Target: biotin carboxyl carrier protein of acetyl-CoA carboxylase, from an Elusimicrobiota bacterium: MISLEELKKYIDFLSTTDIEELEIVSPDGEKILLKRRELLNIPAPTQETLNVKKETIEAKIEQQTEEKKEFIITSPMVGKFLLSVSQDHPPFIFVGMKVKQGQKVAIIETMRMFRDVVSQKNGVVKKILVEDGQFVEYKQPLIVLELEEEEKEKV
Starting nanobody (VHH), numbered sequentially along the chain: QVQLVESGGGLVQAGGSLRLSCTASGYTSGIYLMAWYRQAPGKERELVAAILDSGYTDYADSVKGRFTISRDNTKNTVSLQMDSLKPEDTAVYYCNAGRDLPRTGGVTSFWGQGTQVTVSS

Co-folded model of the target and the binder:
């Protein structure tokens, strides 16, 4: 039987971390599952991060935001998003992969047809916004690219 | 959990304007994508506009030039300014947010309850 005092310690511990779910197994074989209902991301790291930024610090340090351009590849039709031709094949893309304009990056499947999703830009896959096999809607964002530089001239 | 609350819907005459607003609350750290979708009676839901945390925007062709999406990253609020409204813009408008899942590189999606926009002639 787990004691209340031990339980309190674990609850207090959980409130100071980003752990969302904690399972405690006592020597007696008892199990207690503690879940944070996503409320408690707050305490951690402490306040430095808050003040820090006084970013306001600015004076405007004239921060130069790197001008990285992004591009969203969206679904051309309603259907099922597929990252590969079949479950036995590797996916068309993965995060970090370079893709070129016109390159197939996914397929949208309906009962009547398949439609290729192609990249409109040269870039690097930054994020895949949907899961393989997920049903998607017309124009739904699917993939974010980070554009580096266009390939029309080499450095 | 992220809760999304839309506001600003209503009845307006054709040619008029409305501004929708949506605020995310709860565990809002890492919200990467915010978007508006709409669903008219008898039709499939469709994207209207999306905006990334970087400010990059994308619009459905049917609303380009009339609608403007914007967001406030410090308040996790997204707005949709709808100008030159037409009867075919009549729909329930839904707010959508995607929270980044750093361990998988994916995004978890959250939806609001929707707000009705009705455009009459």
Every structure and binding outcome below is a computer prediction, and none of these proteins has been made or tested in the lab.

## Design 1

L52W/D100E changes two binder residues of the starting design. L52, in CDR2, packs against target residues E70, I72 and V144. D100, in CDR3, forms a salt bridge with target K127. I'm tempted to drop L52W/D100E from the panel. Would that mean missing a design predicted to bind better?

Prediction: No, drop it; binding declines sharply. The starting design remains the best design so far. The model no longer places either new side chain reliably on the target. A likely reason is size: tryptophan is much bulkier than leucine. D100E keeps the negative charge, but its share of the loss can't be separated here.

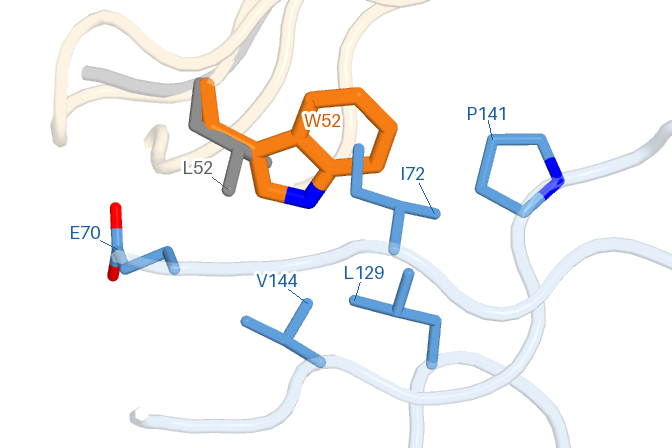
The old side chain is gray, the new one orange and the target's residues blue: L52W, laid onto the earlier design's pose, near target E70, I72, L129, P141 and V144. Throughout, dashed lines are the polar contacts of just the one model drawn; the text counts only contacts that most of the models share.

## Design 2

S29E/L52N pairs a CDR1 mutation with another at L52. S29 has no steady contact with the target, while L52 packs against target E70, I72 and V144. Assume S29E/L52N were introduced. Is binding to the target predicted to drop?

Prediction: Yes, it drops sharply, and the starting design is still the best design so far. Neither E29 nor N52 gets a dependable position in the model. Asparagine is polar, so it probably suits the greasy side chains of target I72 and V144 less well than leucine does. S29E may also contribute.

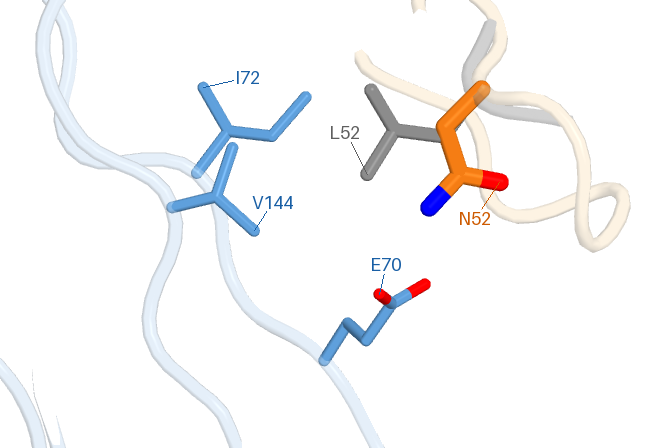
L52N, laid onto the earlier design's pose, near target E70, I72 and V144.

## Design 3

L52F/Y59F makes two CDR2 mutations. L52 has the same packing contacts as before, and Y59 makes only slight contact with target K139. Does L52F/Y59F reduce predicted binding to the target?

Prediction: Yes, it reduces it by a large margin, and the starting design stays in front. The modelled interface loses its confident placement at both positions. Phenylalanine is greasy like leucine but larger and aromatic, so the space around residue 52 may not accommodate it. Y59F also removes a hydroxyl, and the two effects aren't separated.

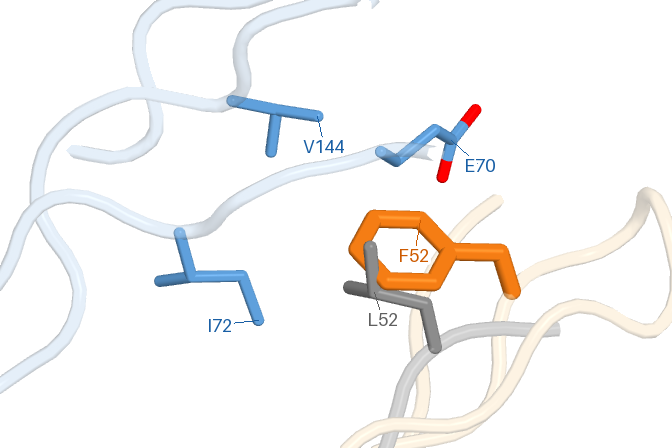
L52F near target E70, I72 and V144.

## Design 4

L101I is a single mutation in CDR3. L101 has no steady contact with the target. Does the L101I variant bind the target more tightly than the best design so far, according to the model?

Prediction: Yes, more tightly. L101I is carried forward in the new best design so far. I101 doesn't steadily touch the target either, and binder V107 even loses its packing on target K127. The contacts therefore don't explain the gain.

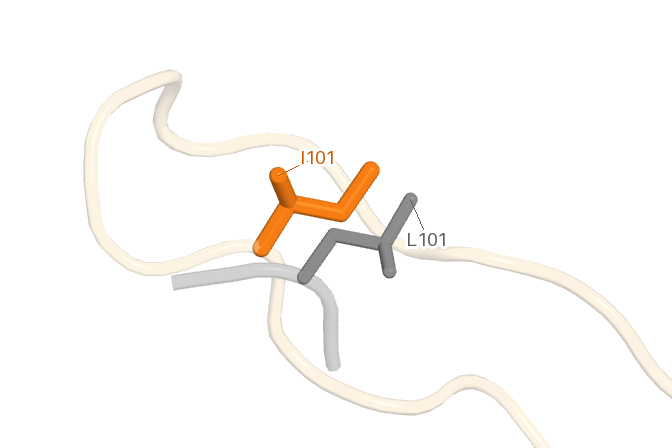
L101I, with no target residue close enough to be drawn.

## Design 5

Y56T/T108K joins a CDR2 mutation to one in CDR3. Y56 packs on target E70, F71 and I72, and T108 has no steady target contact. I'm tempted to drop Y56T/T108K from the panel. Would that mean missing a design predicted to bind better?

Prediction: Yes, keep it; it binds better. Both mutations are carried forward. T56 gives up the contact with target F71 but gains a hydrogen bond to target E70, while still packing on E70 and I72. K108 makes no steady contact. The binder also shifts: V107 regains K127, while Y32 loses a hydrogen bond to E70, L52 loses its packing on E70, and G105 loses a backbone hydrogen bond with I128. Threonine's small, polar side chain may suit the spot beside E70, but T108K can't be ruled out as a contributor.

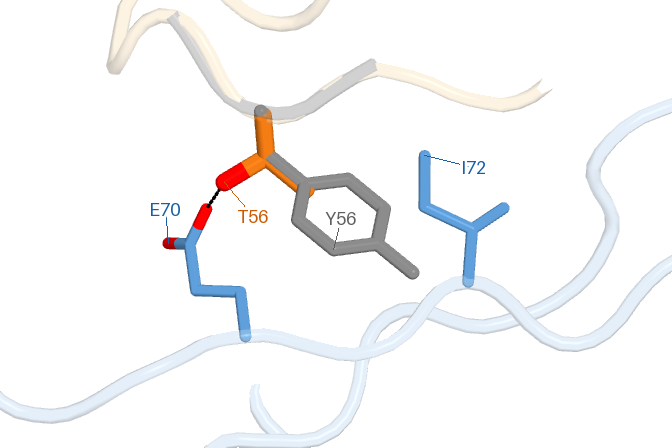
Y56T, with the old binder laid onto the new pose, near target E70 and I72.

## Design 6

G105N is a single CDR3 mutation. G105 only grazes target K127 and I128. Assume G105N were introduced. Is binding to the target predicted to drop?

Prediction: No, it stays about level. The mutation isn't carried forward. N105 packs on target V95, but the binder shifts and D58 loses its salt bridge with target K139. The new contact and the lost one may roughly cancel.

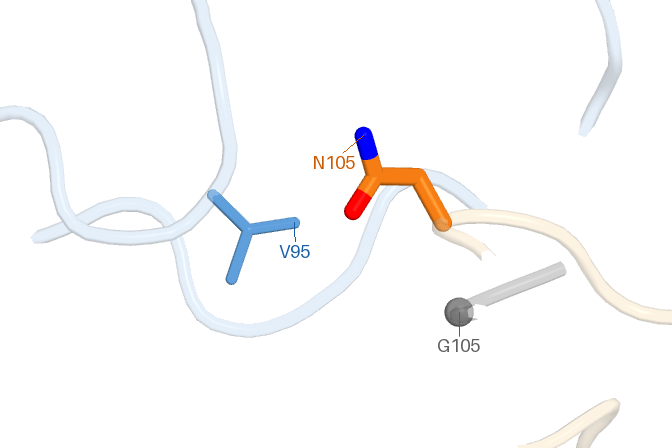
G105N, with the old binder laid onto the new pose, near target V95.

## Design 7

Y27T/Y32R changes two CDR1 tyrosines. Y27 has no steady target contact, while Y32 packs on target K127, L129 and V144. Does Y27T/Y32R reduce predicted binding to the target?

Prediction: Yes, it reduces it greatly, and the best design so far is unchanged. Neither T27 nor R32 is placed with confidence. At position 32, arginine swaps an aromatic ring for a positive charge close to the positively charged K127, so repulsion is a plausible cause. Y27T might add to the harm.

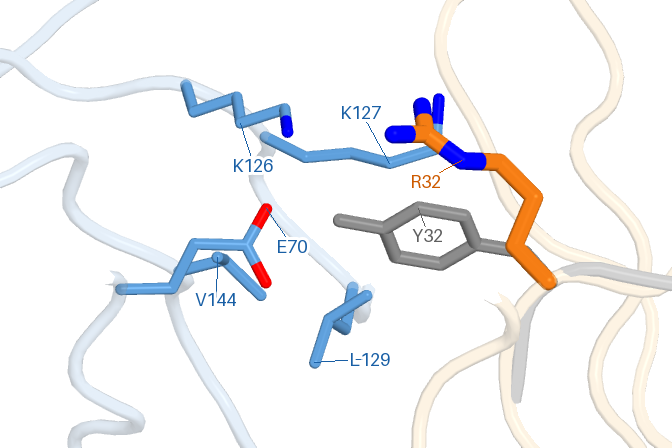
Y32R, laid onto the earlier design's pose, near target E70, K126, K127, L129 and V144.

## Design 8

V107A is a single CDR3 mutation. V107 packs on target K127 and L129. Does the V107A variant bind the target more tightly than the best design so far, according to the model?

Prediction: No, far less tightly, so V107 stays. The model can't settle on a trustworthy position for A107. Alanine is smaller than valine and offers less greasy surface to L129, which probably matters. With only one mutation made, the loss belongs to this position.

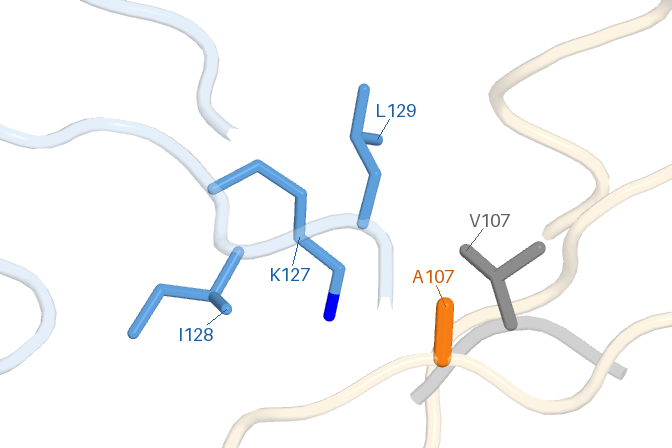
V107A near target K127, I128 and L129.

## Design 9

S54G/D100E changes CDR2 and CDR3 together. S54 forms a hydrogen bond to target E70, and D100 holds its salt bridge with target K127. I'm tempted to drop S54G/D100E from the panel. Would that mean missing a design predicted to bind better?

Prediction: No, drop it; binding declines. The best design so far is kept. G54 has no side chain to bond with E70 and makes no steady contact. E100 packs on K127, but the salt bridge is no longer seen. Losing two polar contacts fits the decline, though the cost of each is unknown.

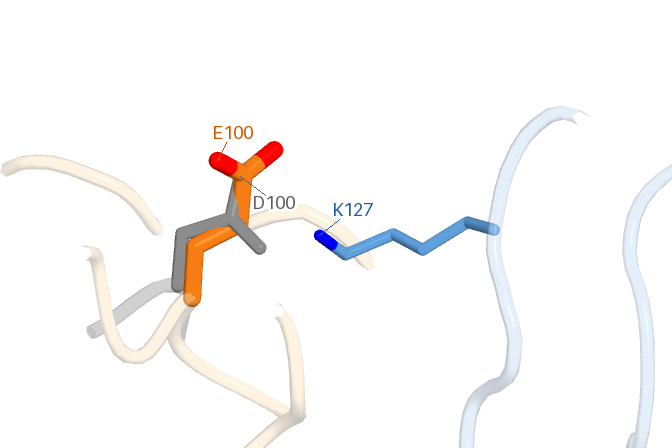
D100E, with the old binder laid onto the new pose, near target K127.

## Design 10

G106L/V107I alters two CDR3 neighbors. G106 just brushes target K127, while V107 packs on target K127 and L129. Assume G106L/V107I were introduced. Is binding to the target predicted to drop?

Prediction: Yes, it drops, and neither mutation is carried forward. Yet L106 now packs on target I128, I107 keeps both of V107's contacts, and binder G105 gains a backbone hydrogen bond with I128 as the binder shifts. The contacts listed don't account for the decline, and extra greasy bulk here clearly doesn't guarantee a gain.

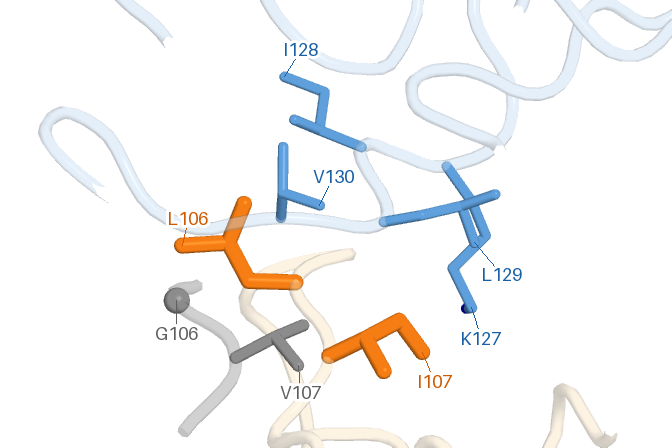
G106L and V107I near target K127, I128, L129 and V130.

## Design 11

L52F/I101L brings phenylalanine back to position 52 and reverses the earlier L101I. In the best design so far, L52 packs on target I72 and V144, and I101 has no steady contact. Does L52F/I101L reduce predicted binding to the target?

Prediction: Yes, it reduces it severely, so L52 and I101 both stay. Neither new side chain is confidently placed. F52 has now accompanied two large losses with different partner mutations, which strengthens the inference that an aromatic ring is too big here, without proving it.

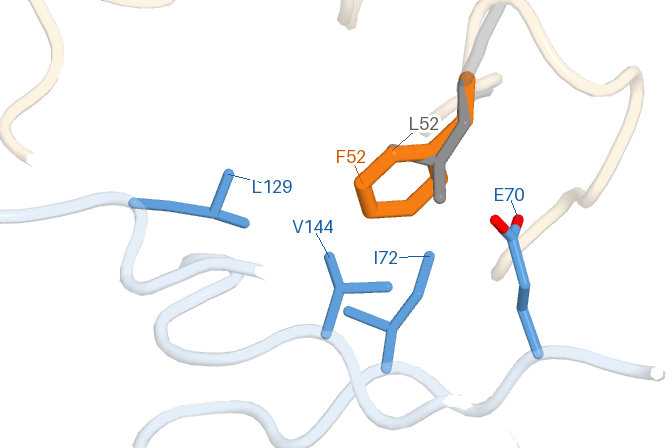
L52F, laid onto the earlier design's pose, near target E70, I72, L129 and V144.

## Design 12

G98L/G105N makes two CDR3 mutations. G98 has no steady target contact, and G105 only grazes target K127 and I128. Does the G98L/G105N variant bind the target more tightly than the best design so far, according to the model?

Prediction: Yes, more tightly. Both mutations are carried forward. L98 packs on target L129, N105 packs on target V95, and L52 regains its contact with E70, although D58 again loses its salt bridge with K139. G105N alone left binding about level on this same background, so G98L probably supplies much of the gain, perhaps by adding a greasy contact. It wasn't tried alone, so a joint effect remains possible.

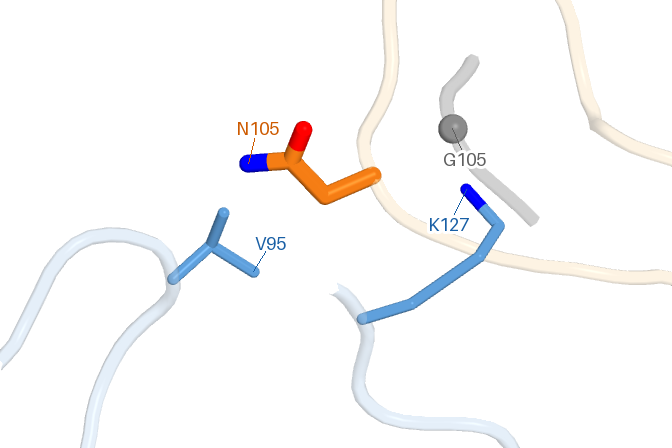
G105N near target V95 and K127.

## Design 13

R103K/N105S makes two more CDR3 mutations. R103 has no steady target contact, and N105 packs on target V95. I'm tempted to drop R103K/N105S from the panel. Would that mean missing a design predicted to bind better?

Prediction: No, it binds about the same, and the best design so far keeps R103 and N105. K103 still makes no steady contact. S105 loses V95 and lightly touches K127 and I128 instead, as the binder shifts. The contact with V95 may therefore contribute little, unless R103K hides a cost.

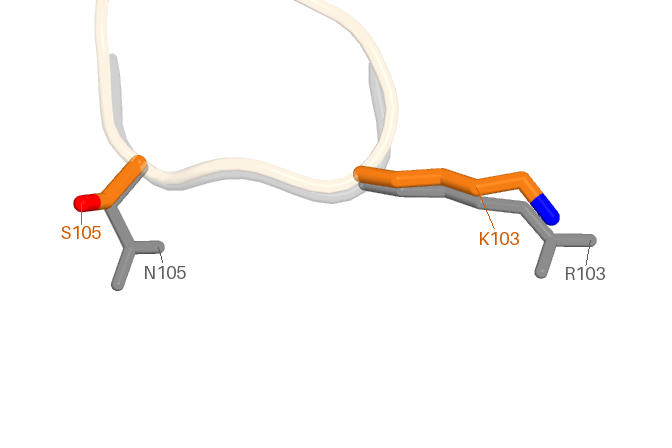
R103K and N105S, with the old binder laid onto the new pose and no target residue close enough to be drawn.

## Design 14

L98I/D100V also alters CDR3 twice. L98 packs on target L129, and D100 forms its salt bridge with target K127. Assume L98I/D100V were introduced. Is binding to the target predicted to drop?

Prediction: Yes, it drops, and L98 and D100 are retained. I98 still packs on L129. V100 packs on K127 but has no charge to pair with it, a likely weakness. The binder shifts too, with V107 trading K127 for target V130 and E131. L98I could still share the blame.

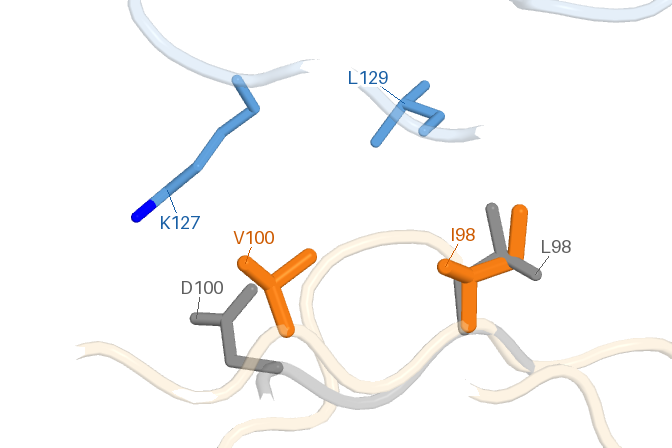
L98I and D100V, with the old binder laid onto the new pose, near target K127 and L129.

## Design 15

D100R is a single CDR3 mutation, replacing the residue that forms a salt bridge with target K127. Does D100R reduce predicted binding to the target?

Prediction: Yes, it reduces it drastically, so D100 stays. R100 has no reliable placement. Arginine puts a positive charge where a negative one met the positive K127, so attraction likely turns to repulsion.

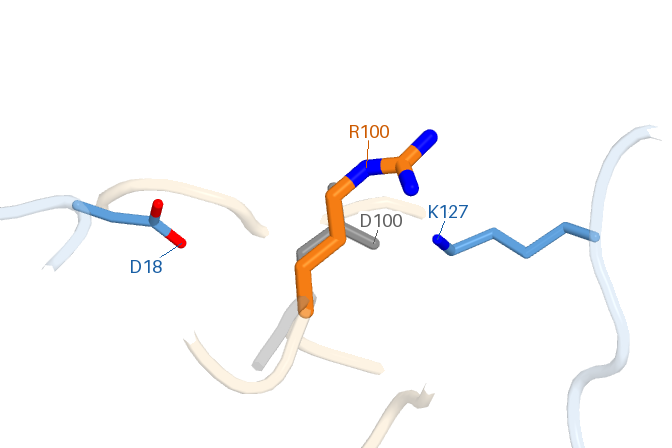
D100R, laid onto the earlier design's pose, near target D18 and K127.

## The final design

The best design overall is design 12, which carries L101I, Y56T, T108K, G98L and G105N. It is predicted to bind far better than the starting design.

Final nanobody: QVQLVESGGGLVQAGGSLRLSCTASGYTSGIYLMAWYRQAPGKERELVAAILDSGTTDYADSVKGRFTISRDNTKNTVSLQMDSLKPEDTAVYYCNALRDIPRTNGVKSFWGQGTQVTVSS

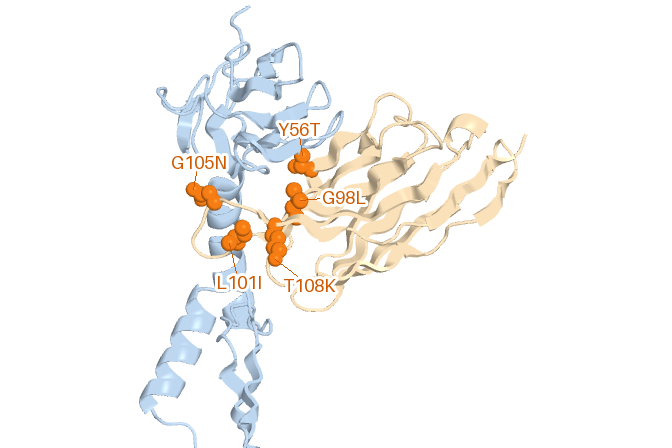
The whole final complex, with the target pale blue, the binder pale orange and the side chains that differ from the start as orange spheres.

## What this target wants from a binder

The predictions favor a greasy center with well-placed polar contacts around it. At position 52, they favor leucine, which packs by target I72 and V144; tryptophan, phenylalanine and asparagine all came with large losses, though always beside another mutation. V107 should stay, since alanine alone is very costly and isoleucine, paired with G106L, brought no benefit. Leucine at 98 looks useful against L129.

Position 100 favors aspartate facing K127. Arginine is clearly disfavored on its own, while glutamate and valine did poorly only in pairs. Near K127, Y32 also looks worth keeping, and added positive charge is best avoided.

Beside E70, small hydroxyl side chains fit the modelled interface: S54 and T56 both hydrogen-bond to it. Position 105 seems tolerant, as glycine, asparagine and serine give similar results. Position 101 prefers isoleucine to leucine, for reasons the contacts don't show.

R45, which forms a salt bridge with E137, and L47, which packs on K139 and P141, were never varied. Keeping them is the cautious choice, not a tested lesson.